Client: The target is an Mth938-like domain-containing protein from Sphingomonadales: MALELQTGPRGVHRIDAIRGGRFVVAGEARAASILIWPGGVQDAGDTLDLDAFGPLLALDPAREILLVGTGAALRWPDQVLLDALAAKGAGVDVMTSQHAARTYNVLAGEGRLVGALLLGLGA

The starting design is a 65-residue minibinder: NIKEILKNPHFQIIFEALVRSEGKDSFKEIVSERFGLSIEESEPLVDEMYKYYKENGSFSKLLNQ

How does it sit?

Consultant: Its second helix lays H10, F11, I13, I14, A17 and L18 across target strand residues I65, G91, D93 and M95 and helix residues T103, V106 and L107, while R20 pairs with target E110. Its third helix adds polar contacts through E29, E33 and R34. All structures and outcomes here are computed predictions, with no affinity measured.

Client: Round 1 makes the replacement E29I in the binder. What happens?

Consultant: E29 forms a salt bridge with target R102. The variant ranks worse than the parent sequence, meaning the best design so far. It cannot be placed reliably, but losing the charge pair is a plausible cause.

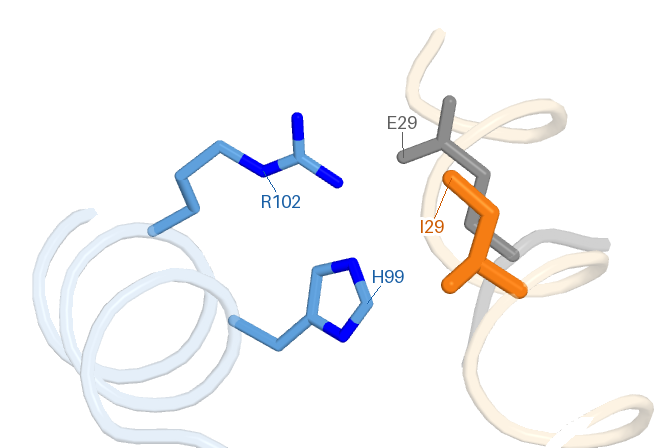
E29I laid onto the parent's pose near target H99 and R102, with the old side chain gray, the new orange and target residues blue. In every panel, a dashed line is a polar contact in that particular model; the text follows the consensus of the predictions, so the two can differ.

Client: What about F11L, R20Q and E33R in round 2?

Consultant: F11 rests on target D93, R20 pairs with E110, and E33 hydrogen-bonds to T96 and H99. The ranking is essentially unchanged, so the parent stays. In a shifted pose, L11 has no steady partner, Q20 meets target V106 and E110, and R33 lies against W76. Gains may offset losses.

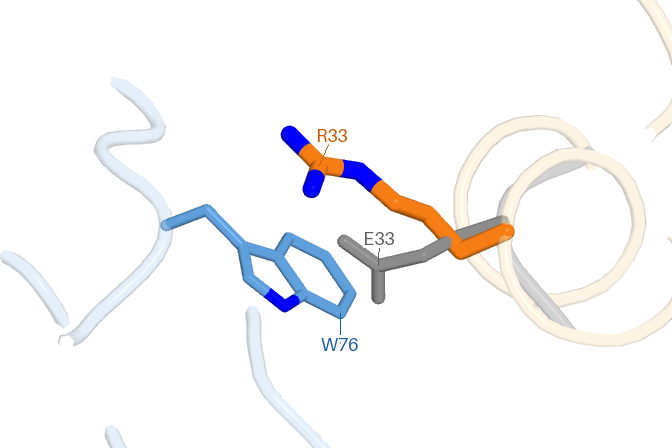
E33R beside target W76, with the old binder laid onto the new pose.

Client: And H10A in round 3?

Consultant: H10 lies against target G91. Predicted affinity rises, and H10A is carried forward. Alanine touches both G91 and V92, suggesting that a small side chain fits more closely against this target strand.

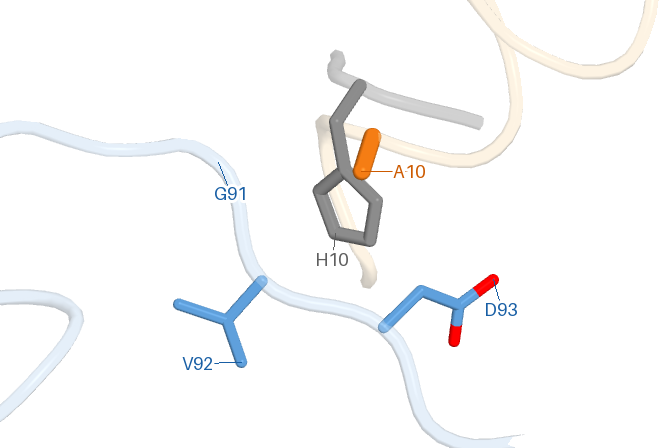
H10A with target G91, V92 and D93.

Client: How does R34L fare in round 4?

Consultant: R34 leans on target W76 and forms a salt bridge with D93. The variant is inferior by the score and has no dependable pose. Leucine probably lacks the reach and charge to serve both partners.

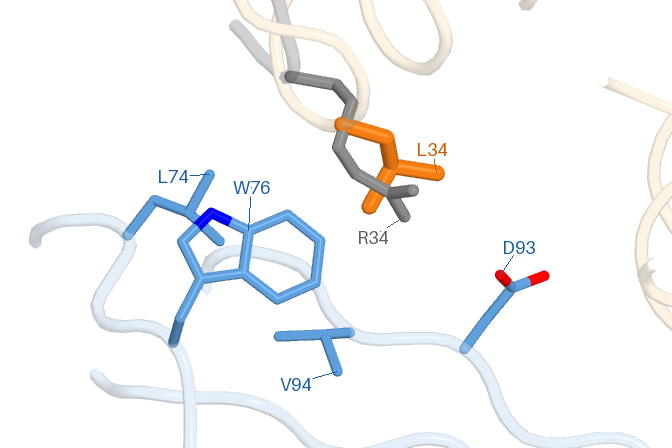
R34L with target L74, W76, D93 and V94.

Client: Round 5 combines I14Q, R20E and S26E.

Consultant: I14 nestles against target D93, M95 and T103, R20 pairs with E110, and S26 has a backbone hydrogen bond with R102. Predicted affinity falls sharply, and the pose is uncertain. Burying a polar group or facing E110 with another acid could hurt, but neither is isolated.

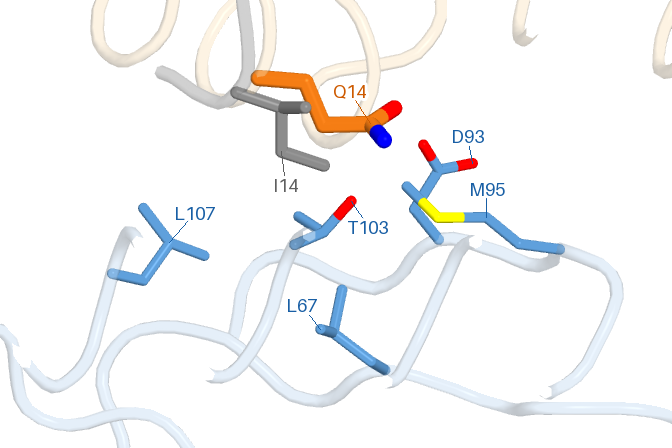
I14Q laid onto the parent's pose, among target L67, D93, M95, T103 and L107.

Client: What does I14H do in round 6?

Consultant: It replaces the same isoleucine on target D93, M95 and T103, and ranks far worse. No reliable placement emerges. A polar, flat ring probably suits this largely hydrophobic patch poorly.

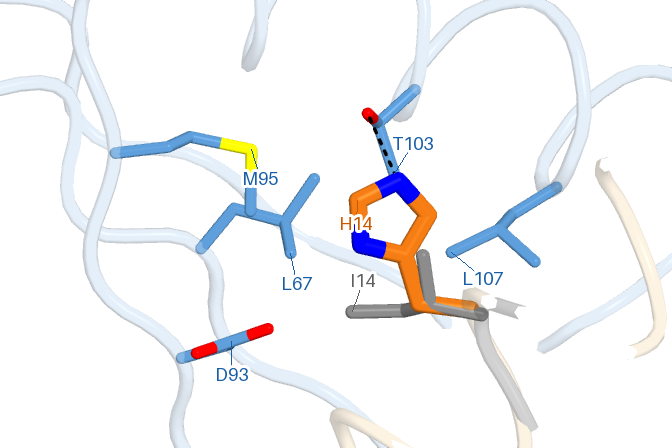
I14H among target L67, D93, M95, T103 and L107.

Client: And L18Y in round 7?

Consultant: L18 touches target V106. The replacement is predicted to strengthen binding greatly and joins the parent sequence. Tyrosine spans target R102, T103 and V106 and hydrogen-bonds to T103, although binder S21 eases off V106. The ring likely covers more of the target helix while the hydroxyl anchors it.

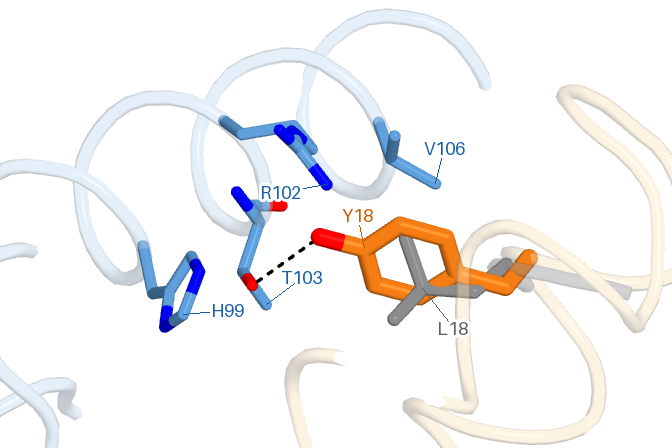
L18Y with target H99, R102, T103 and V106.

Client: Round 8 brings S26T, L37F and N64K.

Consultant: S26 grazes target R102, while binder L37 and N64 have no steady partners. The result is level with the parent, which stays. T26 hydrogen-bonds to R102, but binder E29 loses its salt bridge there, possibly an even trade. F37 and K64 remain unengaged.

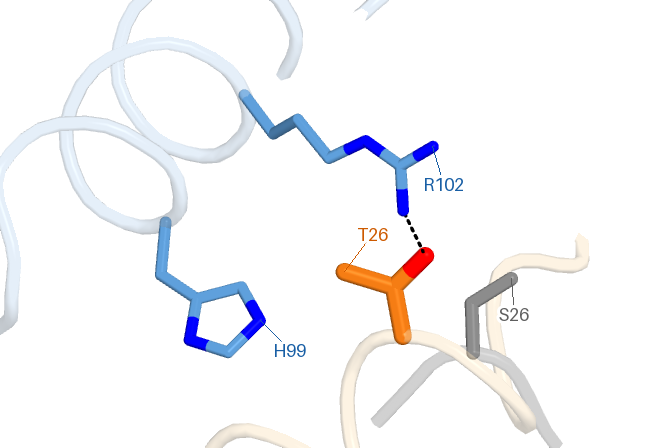
S26T with target H99 and R102.

Client: What about F11L, S21E and E33D in round 9?

Consultant: F11 and S21 skim target D93 and V106 respectively, and E33 bonds to T96 and H99. The variant is far inferior by the score. L11 rests on D93, E21 meets V106 but nears the like-charged target E110, and D33 loses T96. Repulsion and lost hydrogen bonds may both contribute.

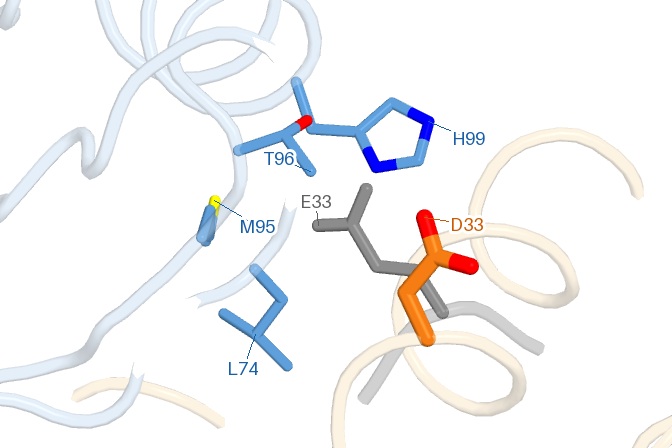
E33D with target L74, M95, T96 and H99.

Client: Round 10 tries E29Q.

Consultant: E29 pairs with target R102. Predicted affinity falls. Glutamine only brushes H99 and R102. As it is similar in size but neutral, and isoleucine also lost ground, the negative charge appears to matter.

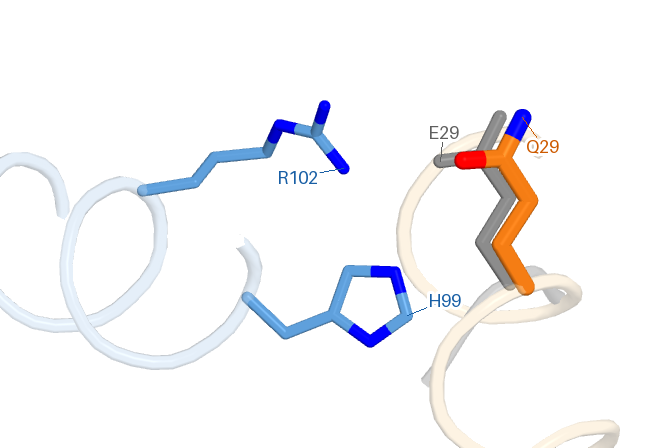
E29Q with target H99 and R102.

Client: And E33D alone, in round 11?

Consultant: E33 hydrogen-bonds to target H99 and to both the side chain and backbone of T96. The variant ranks worse. Aspartate keeps only H99, apparently being one carbon too short to bridge both. The drop is smaller than in round 9, suggesting that the other replacements there added a cost.

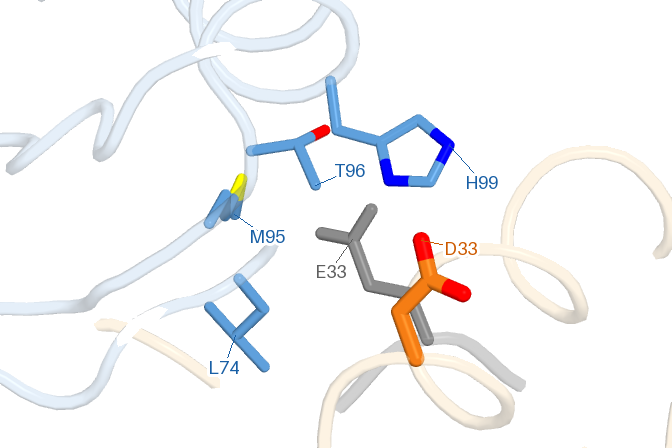
E33D alone, with target L74, M95, T96 and H99.

Client: Round 12 combines F11M, Y18L and D25K.

Consultant: F11 grazes target D93, Y18 covers R102, T103 and V106, and D25 has no steady partner. The set is predicted to weaken binding greatly. L18 retains only V106, while contacts at the other two positions are unchanged. Given round 7, losing tyrosine is the likeliest cause.

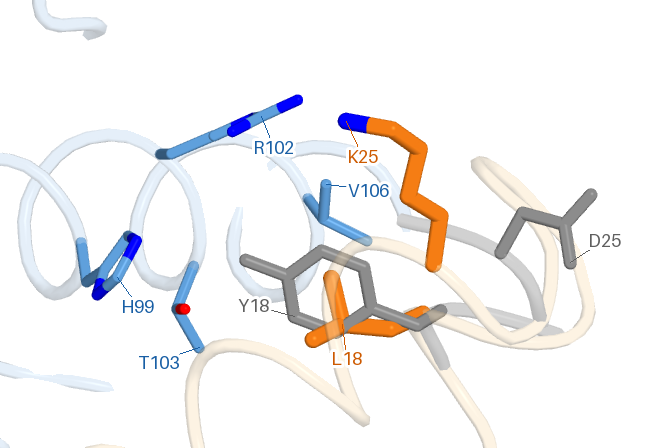
Y18L and D25K with target H99, R102, T103 and V106.

Client: What of A10S, Y18L and E22G in round 13?

Consultant: A10 sits on target G91 and V92, Y18 covers R102, T103 and V106, and loop residue E22 touches V106. This ranks far worse. S10 hydrogen-bonds to target D93 and the V92 backbone, G22 skims R102, and L18 keeps only V106. The new bonds seemingly cannot make up for the tyrosine, though serine's own effect is unknown.

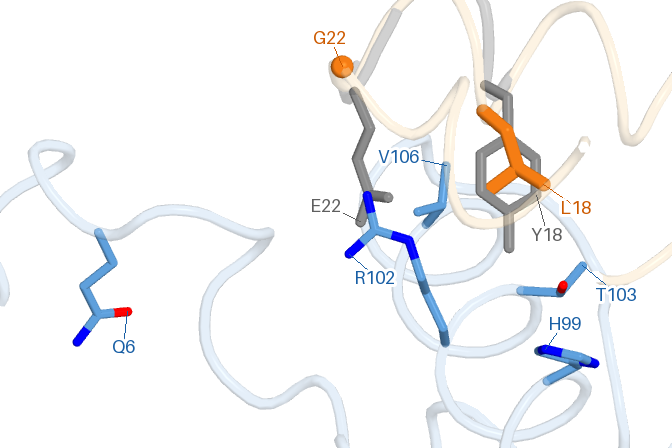
Y18L and E22G with target Q6, H99, R102, T103 and V106.

Client: Round 14 tries I14L.

Consultant: I14 contacts target D93, M95 and T103. Predicted affinity falls steeply. Leucine keeps only T103 despite being similarly hydrophobic, so the patch seems to need isoleucine's shape, branched close to the backbone.

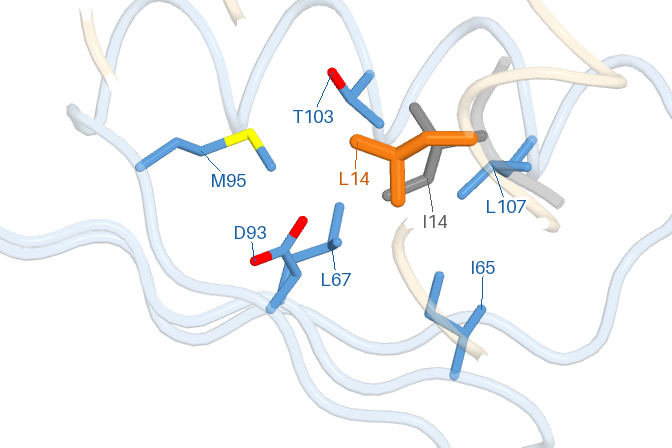
I14L among target I65, L67, D93, M95, T103 and L107.

Client: And F11L, G23D and S26T in round 15?

Consultant: F11 and S26 lightly touch target D93 and R102 respectively, and loop residue G23 has no steady partner. The variant is superior by the score, so all three are kept. L11 settles against D93, D23 stays unengaged, and T26 still only grazes R102. Binder E29 gains a hydrogen bond to target H99 and R34 closes on D93, while Y18 leaves R102. Subtle reseating may explain the gain, but no single replacement can be credited.

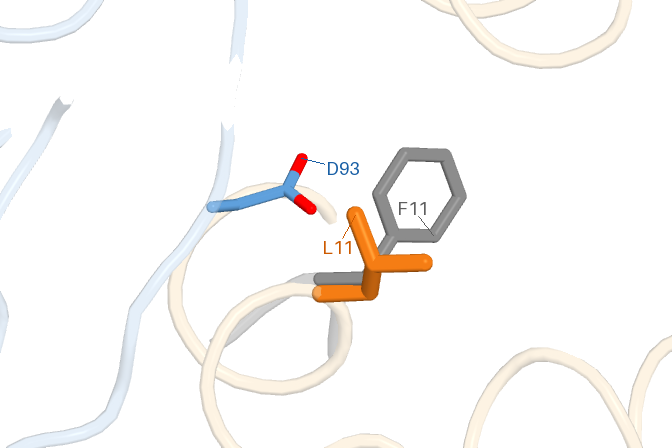
F11L beside target D93.

Client: Round 16 brings N1S, N8Q and E33D.

Consultant: N1 has no steady partner, N8 skims target V92 and D93, and E33 bridges T96 and H99. The set is predicted to weaken binding. Neither S1 nor Q8 holds a contact, and D33 again loses T96, which round 11 suggests is enough to explain it.

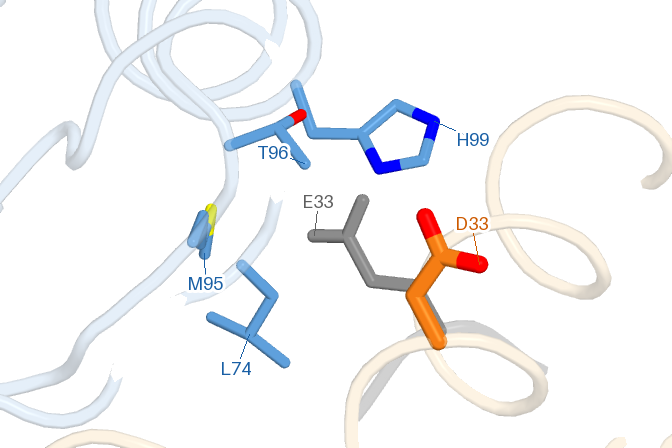
E33D near target L74, M95, T96 and H99.

Client: How does P9G fare in round 17?

Consultant: P9, early in the second helix, has no steady target contact. Predicted affinity holds about level, and proline stays. Glycine makes no steady contact either, though binder T26 now rests on target R102. The position seems to contribute little directly.

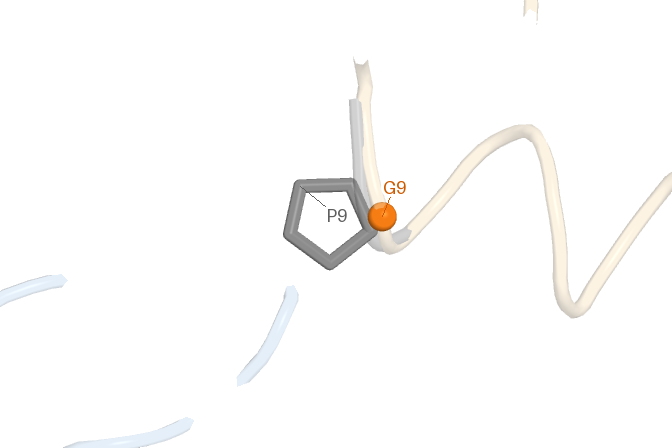
P9G, with no target residue close enough to be drawn.

Client: And R34V in round 18?

Consultant: R34 lies against target W76 and D93 and forms a salt bridge with the latter. The variant ranks worse. Valine only brushes D93 and M95. As with leucine, a shorter, neutral side chain probably cannot replace arginine.

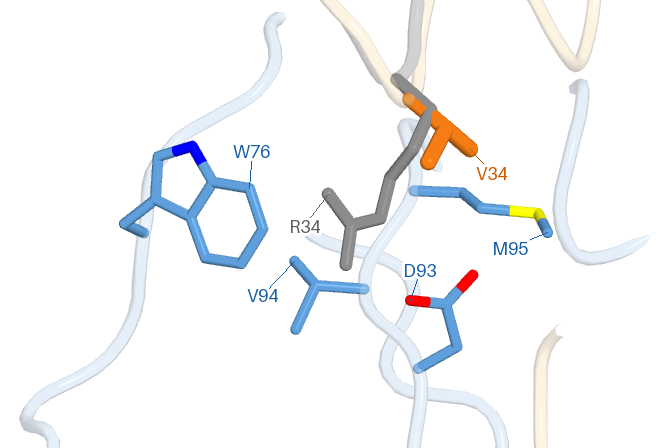
R34V with target W76, D93, V94 and M95.

Client: Which design is best overall?

Consultant: The round 15 design, carrying H10A, F11L, L18Y, G23D and S26T, ranks far better than the start and has a confidently predicted interface. Its sequence is: NIKEILKNPALQIIFEAYVRSEDKDTFKEIVSERFGLSIEESEPLVDEMYKYYKENGSFSKLLNQ

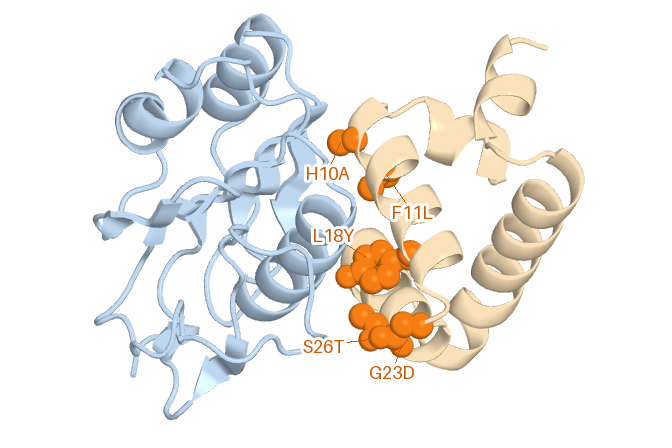
The final complex, with the target pale blue, the binder pale orange and side chains that differ from the start as orange spheres.

Client: What does this target want from a binder?

Consultant: On the binder's second helix, the predictions favor a small alanine at 10 against target G91 and V92, isoleucine at 14 among I65, L67, M95 and T103, and tyrosine at 18 to cover V106 and hydrogen-bond to T103. On the third helix, they favor long, charged side chains: glutamate at 29 for target R102, glutamate at 33 to reach both T96 and H99, and arginine at 34 for W76 and D93.

They disfavor histidine or even leucine at 14, returning 18 to leucine, removing the charge at 29 or 34, and shortening 33 to aspartate. Even a conservative replacement can lower predicted affinity where shape, reach or charge is already closely matched.